# Fitting a helical minibinder to an Hpt domain

How does a small helical protein cover a patch of leucine, methionine and tyrosine side chains while also satisfying the polar and charged groups around it? That is the chemical problem posed by this site on an Hpt domain-containing protein from Eggerthellaceae.

The target sequence is: MDMQAFYQSVQADLNDVLALYKTPERVHKYVRSALHDKAFRLLDDAMARKDWVAGFKQAHTVKGMCQNLCLGIFTEKVIDLVECLRGGNPDEEEALRAYDRVRQEHLRLLDLEEALS

Our starting binder, 93 residues long, is: SEEQEEEFEKLFEEAQDIFNEQEEKGEFDEEGFRKLMRLFFKIAEIANDEDFREFLKFLEKVNKKIEEFGNYSASFFIKNFIDELKEDIEEAQ

Here is the predicted structure of the unmutated complex.
């Protein structure tokens, strides 16, 4: 129920992730852990330093977590950032805009997950 | 039960086979990793306390190799599963 609404907010289907994780409770635990993973802090630090290679590495880790958890539009925003940073020589404004879209959605999901607890 | 023990051995051997295949490939791809996680969840449902200890040792080995390959997203899931399993053991005590 609450996890169903969470997944709807990212335009995804909870049933897709339940195929592996079996219960909404396990999904919730893994989603909460993913949203608080150090990869996000490391990504933030890398982007603040404009270290595109380090940012790519952290964005790639975030992408893997999001894909496995089927996080819909959040996954898409992270993929956009990963592709923007690939190669280590992105257009700076495009990279920062892609990163801002990821950061805004991440903050929104943190708030939403907290309200579910 | 003896039936659950036979199933544990079967599932654990299958998990070891998949791990060995991924290790030989030099990476943990998404398909192999999802197969492993599916087996891990099944094993956790039927393992007894003694089986859990052996399984935990294997999980630590899997995570160490995954980290050596630099697959930190997979490591995230393995670490969370290890924590889940340890909590289940503590609650059963």
């Amino acid at each position: 129920m609450d996890m169903q609404a969470f997944y709807q907010s990212v335009q995804a289907d909870l049933n897709d992730v339940l195929a592996l994780y079996k219960t909404p409770e396990r999904v919730h635990k893994y989603v909460r852990s993913a949203l608080h993973d150090k990869a996000f802090r490391l990504l933030d630090d890398a982007m603040a330093r404009k270290d595109w290679v380090a940012g790519f590495k952290q964005a790639h880790t975030v992408k893997g977590m999001c894909q496995n958890l089927c996080l819909g539009i959040f996954t898409e925003k992270v993929i956009d950032l990963v592709e923007c940073l690939r190669g280590g020589n992105p257009d700076e404004e495009e990279a920062l805009r892609a990163y801002d879209r990821v950061r805004q959605e991440h903050l929104r999901l943190l708030d939403l997950e907290e309200a579910l607890s | 039960s003896e039936e659950q023990e036979e199933e544990f051995e079967k599932l654990f051997e299958e998990a070891q086979d998949i791990f060995n295949e991924q290790e030989e490939k030099g990476e943990f791809d998404e398909e192999g990793f999802r197969k492993l996680m599916r087996l891990f969840f099944k094993i956790a449902e039927i393992a007894n306390d003694e089986d859990f200890r052996e399984f935990l040792k294997f999980l630590e080995k899997v995570n160490k190799k995954i980290e050596e390959f630099g697959n930190y997203s997979a490591s995230f899931f393995i670490k969370n599963f290890i924590d889940e399993l340890k909590e289940d053991i503590e609650e059963a005590q």

Every structure and binding effect we discuss comes from calculation, not experiment.

On binder helix 2, Met37 rests against target Leu20, and Phe41 against Leu20, Tyr21 and Arg26. Binder helix 4 presents Phe76 and Phe77 to the surface around target Met65, while its Glu84 and Glu87 pair with the target's Arg26 and Lys29. Each candidate mutates the best binder so far, which we call the baseline, and is judged against it.

## The aromatic side chains of helices 2 and 4

We begin with F41Y, F76A and N80D, a combination predicted to be strongly deleterious. No reliable bound arrangement emerges. Removing the Phe76 ring could leave target Ser33, Ala34 and Met65 uncovered, but the added hydroxyl and charge may matter too.

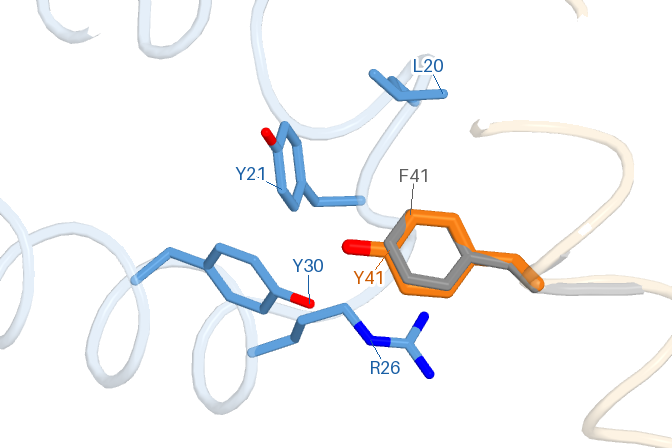
F41Y laid onto the baseline pose, with the old side chain gray, the new one orange, and target Leu20, Tyr21, Arg26 and Tyr30 blue. Throughout, dashed lines are the polar contacts of just the one model drawn; the text follows the consensus of the predictions, so the two can differ.

F41E with F76Y and E84Y is also predicted to be strongly deleterious. The placement is uncertain, so we reason from the chemistry: position 41 trades a packing ring for a charge, position 76 gains a hydroxyl, and position 84 can no longer form its salt bridge to target Arg26.

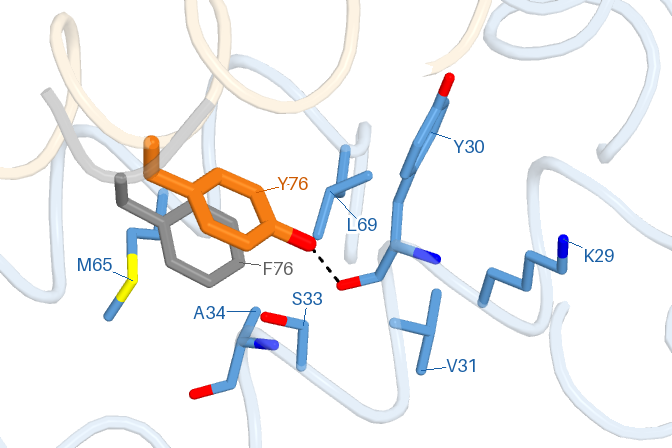
F76Y near target Ser33, Ala34 and Met65.

Pairing R34M with F77V is predicted to be highly deleterious. Binder position 34 only grazes the target with either residue. Phe77, however, spans target Tyr21, Tyr30, Met65, Asn68 and Leu69, whereas valine reaches just Asn68, suggesting that it is too small here.

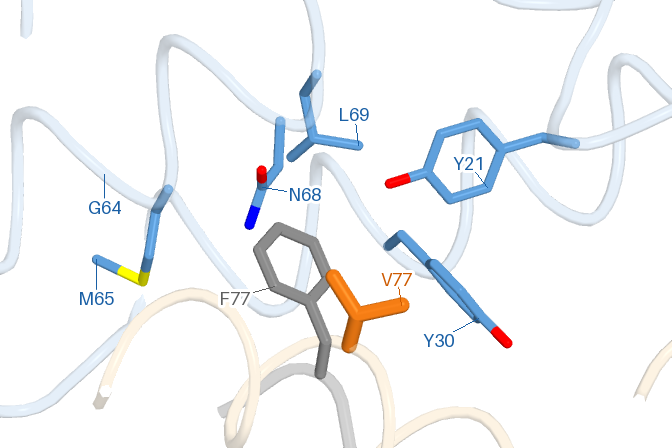
F77V among target Tyr21, Tyr30, Met65, Asn68 and Leu69.

For F41G with F77Y, the predicted effect is strongly deleterious, and the binder finds no convincing position. Glycine strips away the side chain covering target Leu20 and Tyr21 and tends to destabilize helices, though we cannot separate its effect from the tyrosine's.

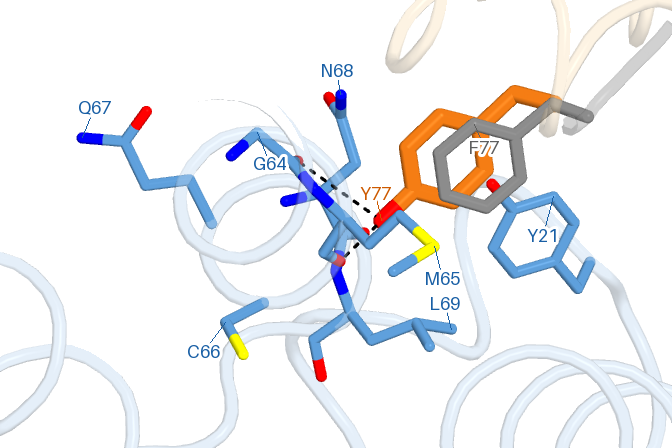
F77Y near target Tyr21, Met65, Asn68 and Leu69.

Next, R34K, F76M and E87I are together predicted to be deleterious. Lys34 and Met76 keep their predecessors' partners, but Ile87 gives up the salt bridge to target Lys29, and the backbone of binder Phe81 loses its hydrogen bond to target Tyr30. Those polar losses plausibly contribute.

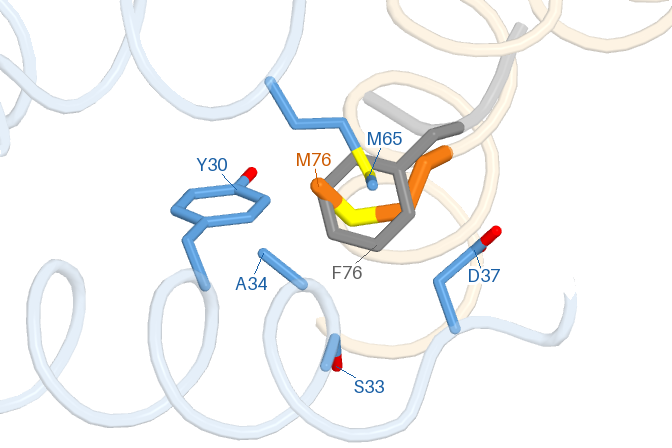
F76M beside target Ser33, Ala34 and Met65.

The candidate carrying F41I, F77Y and E87N is predicted to be severely deleterious. Ile41 touches target Tyr21 and Lys22 but leaves Leu20 and Arg26, and Asn87 lets go of target Lys29. Tyr77 hydrogen-bonds to the backbone of target Met65 while losing Tyr21, and that new bond apparently cannot make up for the losses.

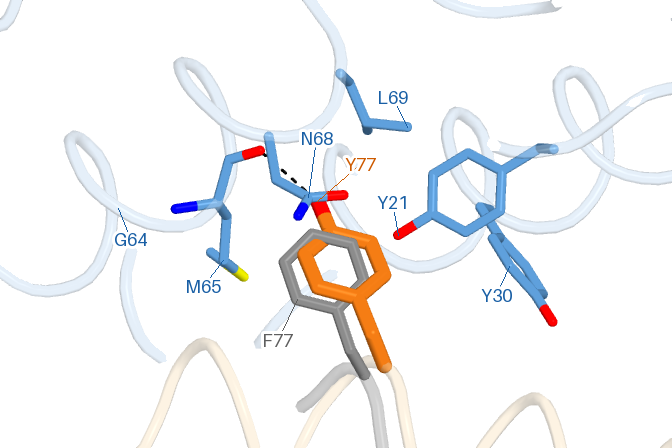
F77Y with target Tyr21, Tyr30 and Met65.

F33N with F77Y is likewise predicted to be strongly deleterious. Binder position 33 merely brushes target Asn68 before and after. Tyr77 bonds to the backbone of target Gly64 and Met65 but loses Tyr21 and Leu69. Its hydroxyl may draw the ring away from good packing, or Asn33 may unsettle the binder's fold.

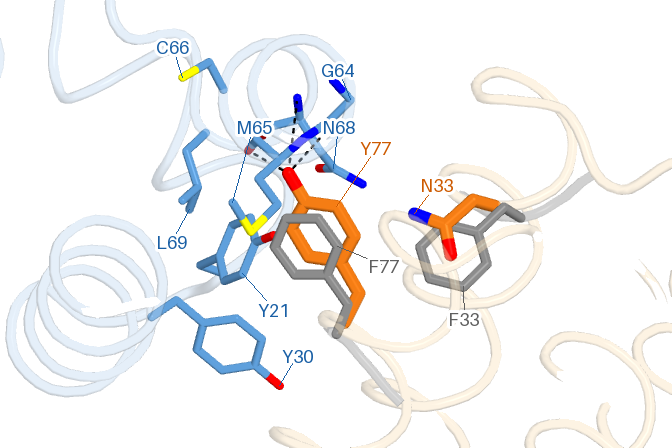
F77Y and F33N with target Gly64, Met65, Asn68 and Leu69.

Combining R34N and F76I is predicted to be very deleterious, and gives no trustworthy complex. Since Arg34 hardly meets the target, one suspect is the branched isoleucine, which may fit over target Ala34 and Met65 less well than a flat ring.

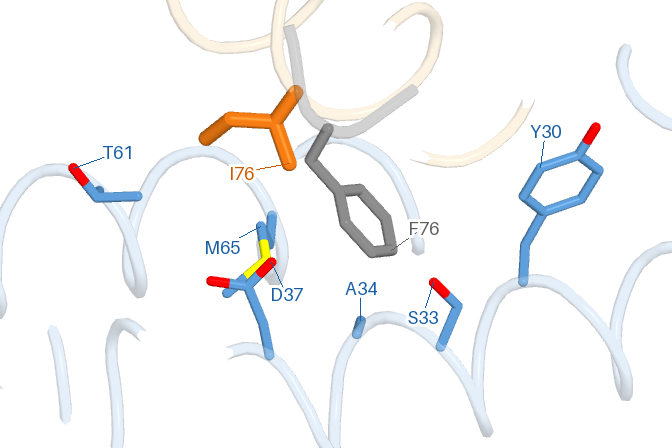
F76I near target Ser33, Ala34 and Met65.

With F33L and F77M, the prediction is again strongly deleterious. Leu33 makes no lasting contact, and Met77 retains only target Tyr21, abandoning Tyr30, Met65, Asn68 and Leu69. Hydrophobic character alone seems insufficient at position 77.

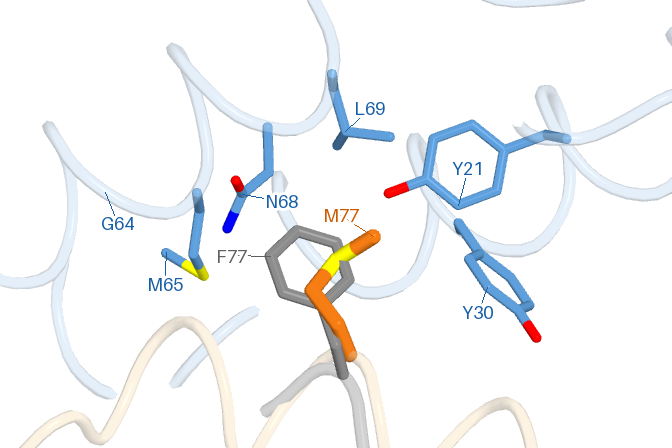
F77M among target Tyr21, Tyr30, Met65 and Leu69.

## Helix 2 and the Leu20 patch

R34L, F41E and Y72S together are predicted to be heavily deleterious. We have no dependable pose to inspect. Binder Arg34 and Tyr72 only skim the target, so a carboxylate in place of the Phe41 ring, beside target Leu20, is a reasonable suspect.

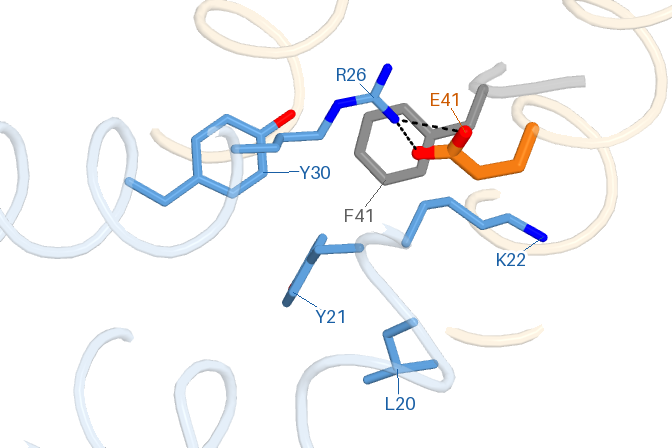
F41E near target Leu20, Tyr21 and Arg26.

Turning to R34K, F41R and F76L, we find them predicted to be strongly deleterious, with the binding geometry unresolved. Arg41 would bring positive charge close to target Arg26, and both replaced phenylalanines lose their rings.

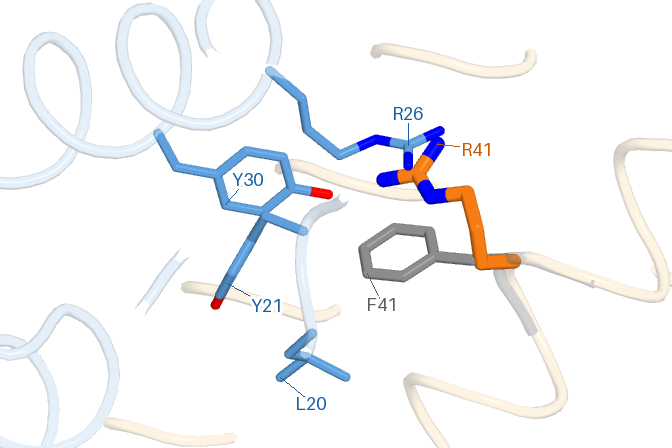
F41R laid onto the baseline pose, beside target Leu20, Tyr21 and Arg26.

The set E6K, N63A and F77I is predicted to be sharply deleterious. Binder positions 6 and 63 lie off the interface, and Ile77 keeps the ring's partners except target Met65. Elsewhere, binder Phe41 loses target Leu20, Ser73 loses target Thr61 but bonds to Asn68, and the Phe81 bond to target Tyr30 disappears. These shifts do not reveal which mutation is responsible.

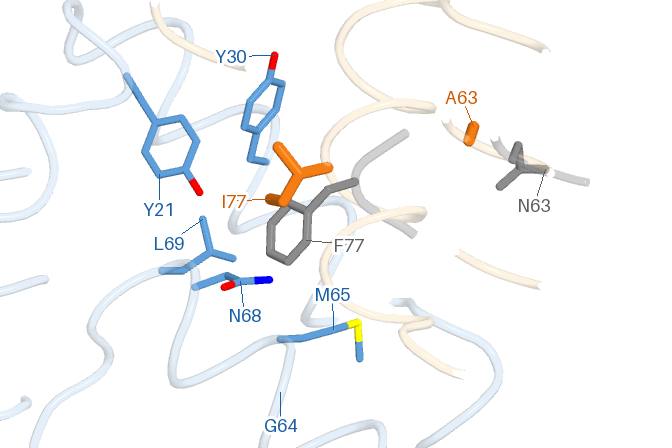
F77I and N63A, with target Tyr21, Tyr30, Met65 and Leu69.

M37F plus F41Y is predicted to be strongly deleterious. Phe37 extends beyond target Leu20 to Tyr21 and Tyr30, while Tyr41 leaves Leu20 and Tyr21, keeps Arg26 and hydrogen-bonds to Tyr30. Binder Phe81 loses its own bond to that tyrosine. Perhaps the neighbouring rings crowd each other.

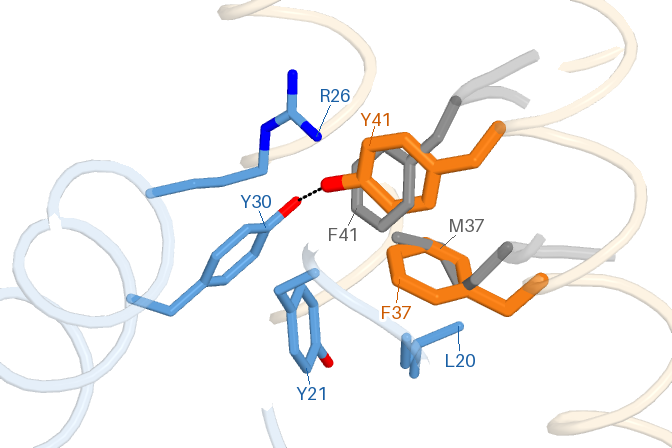
F41Y and M37F beside target Leu20, Tyr21, Arg26 and Tyr30.

M37L, E54Q and N80L, taken together, are predicted to be beneficial. Leu37 touches target Tyr21 as well as Leu20, and Gln54 stays off the interface. Asn80 packed on target Tyr30 and hydrogen-bonded to Ser33; Leu80 packs against both. Added nonpolar coverage may outweigh the lost Ser33 bond, along with the loss of binder Phe77's contact with target Tyr21 and Phe81's bond to target Tyr30. We cannot credit any single mutation, and all three enter the baseline.

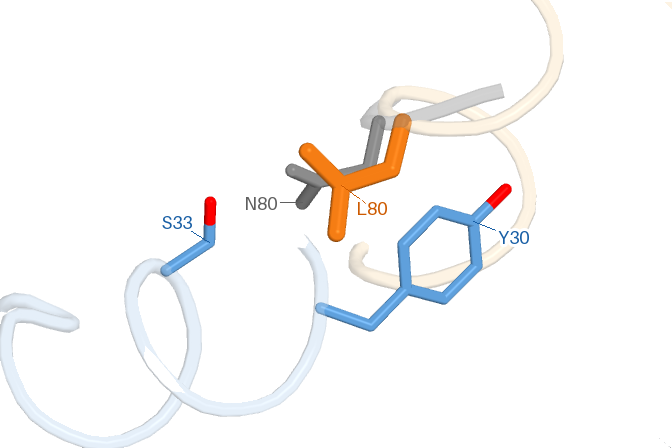
N80L beside target Tyr30 and Ser33.

## Helix 4 and its surroundings

On this background, F77M with L80P is predicted to be severely deleterious. No credible complex forms. Both replaced side chains lay against target Tyr30, and proline, lacking a backbone amide hydrogen, probably distorts helix 4.

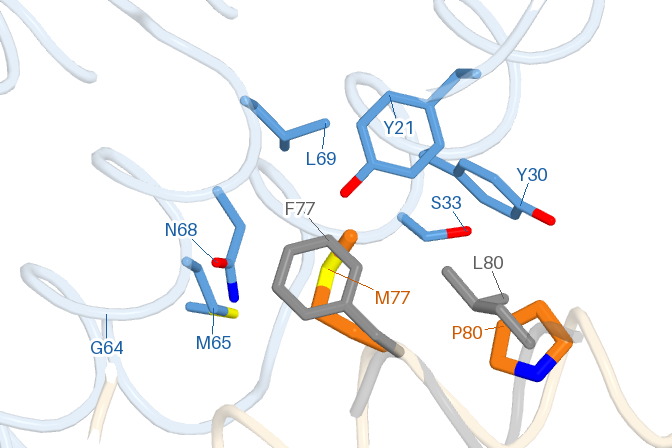
F77M and L80P near target Tyr30, Ser33 and Met65.

The pair S73A and F77I is predicted to be beneficial. Ala73 keeps serine's packing on target Gly64 and Met65 and adds a backbone hydrogen bond to Asn68. Ile77 gives up target Met65 but holds Tyr30, Asn68 and Leu69, while binder Tyr72 now packs on target Thr61 and Asp37 and hydrogen-bonds to the aspartate. The smaller side chains may let the helix settle differently. F77I fared poorly in other company, so its value seems to depend on context. Both mutations join the baseline.

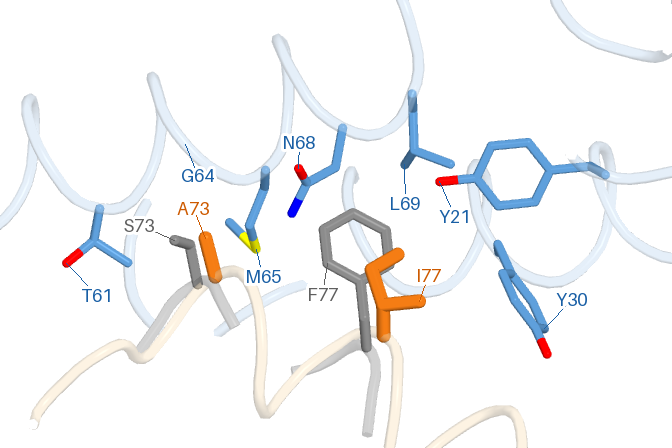
F77I and S73A with target Tyr30, Gly64, Met65, Asn68 and Leu69.

Y72F with F76W is predicted to be strongly deleterious. Phe72 lacks the hydroxyl that bonded to target Asp37 and loses steady contact altogether. Trp76 trades target Ser33 for Leu69, which binder Ile77 relinquishes, and binder Ala73 loses target Met65. The bulkier ring may be displacing its neighbours.

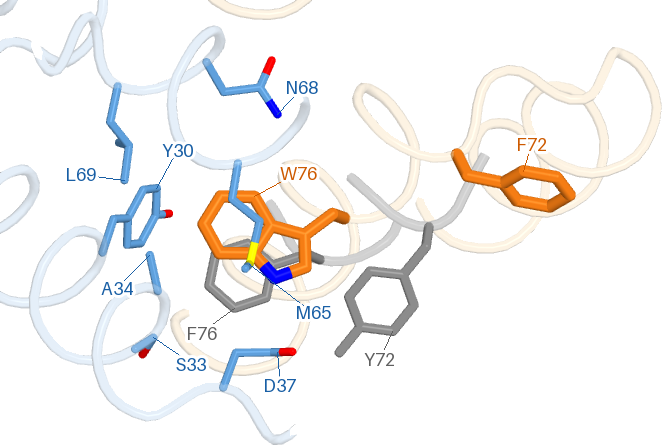
F76W and Y72F near target Ser33, Asp37, Met65 and Leu69.

For F41Y and A73Y, the predicted outcome is highly deleterious, without a well-defined pose. Ala73 sits close against target Gly64, where a tyrosine probably lacks room, and Tyr41 adds a hydroxyl where the ring met target Leu20 and Tyr21.

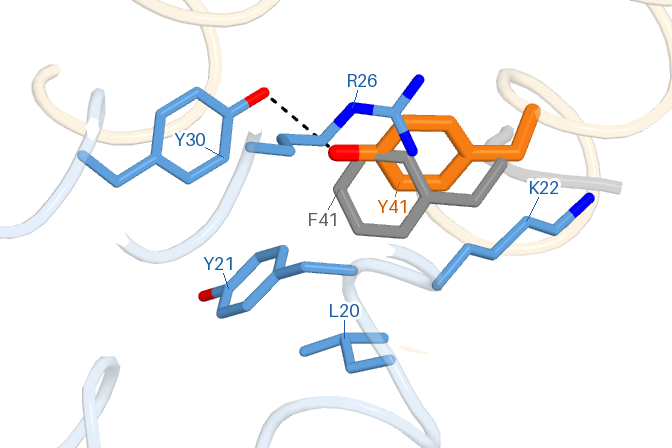
F41Y near target Leu20, Tyr21 and Arg26.

E6K with E91R is predicted to be neutral. Neither binder position holds a contact with the target before or after, consistent with these charge reversals mattering little. The baseline stands.

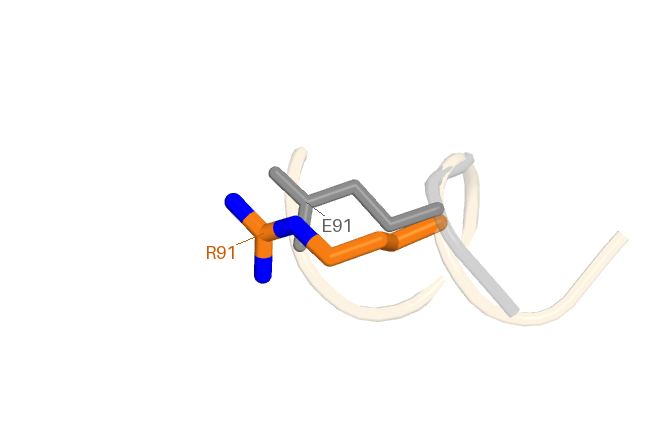
E91R, with no target residue close enough to be drawn.

## The interface as a whole

The best design carries M37L, E54Q, S73A, F77I and N80L. It is predicted to improve on the start, with a confidently modelled interface that includes the Phe81 backbone bond to target Tyr30 once more.

Its sequence is: SEEQEEEFEKLFEEAQDIFNEQEEKGEFDEEGFRKLLRLFFKIAEIANDEDFRQFLKFLEKVNKKIEEFGNYAASFIIKLFIDELKEDIEEAQ

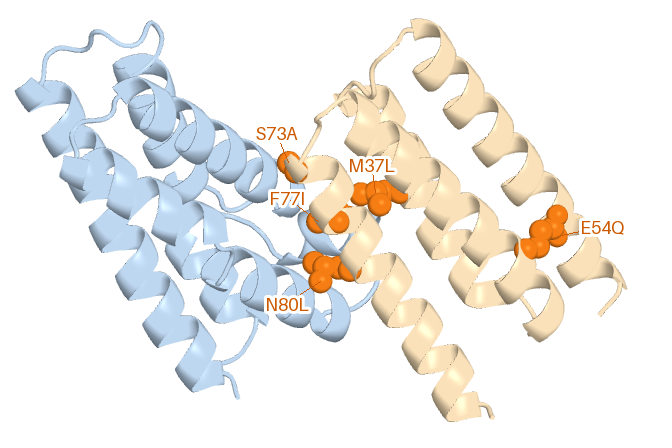
The final complex, with the target pale blue, the binder pale orange and side chains that differ from the start as orange spheres.

So what does this target want? The predictions favor a nonpolar centre: binder Leu37 and Phe41 over target Leu20, Phe76 over target Ala34 and Met65, and Leu80 against target Tyr30. They favor a small residue at binder position 73, facing target Gly64, and isoleucine at 77 when Ala73 and the two leucines accompany it. Around the rim, they favor keeping binder Tyr72 for target Asp37, Glu84 for target Arg26 and Tyr30, and Glu87 for target Lys29.

They disfavor replacing Phe41 or Phe76, putting valine, methionine or tyrosine at 77, adding bulk at 73, and breaking helix 4 with proline. Because the mutations always come in groups, these preferences remain inferences about combinations.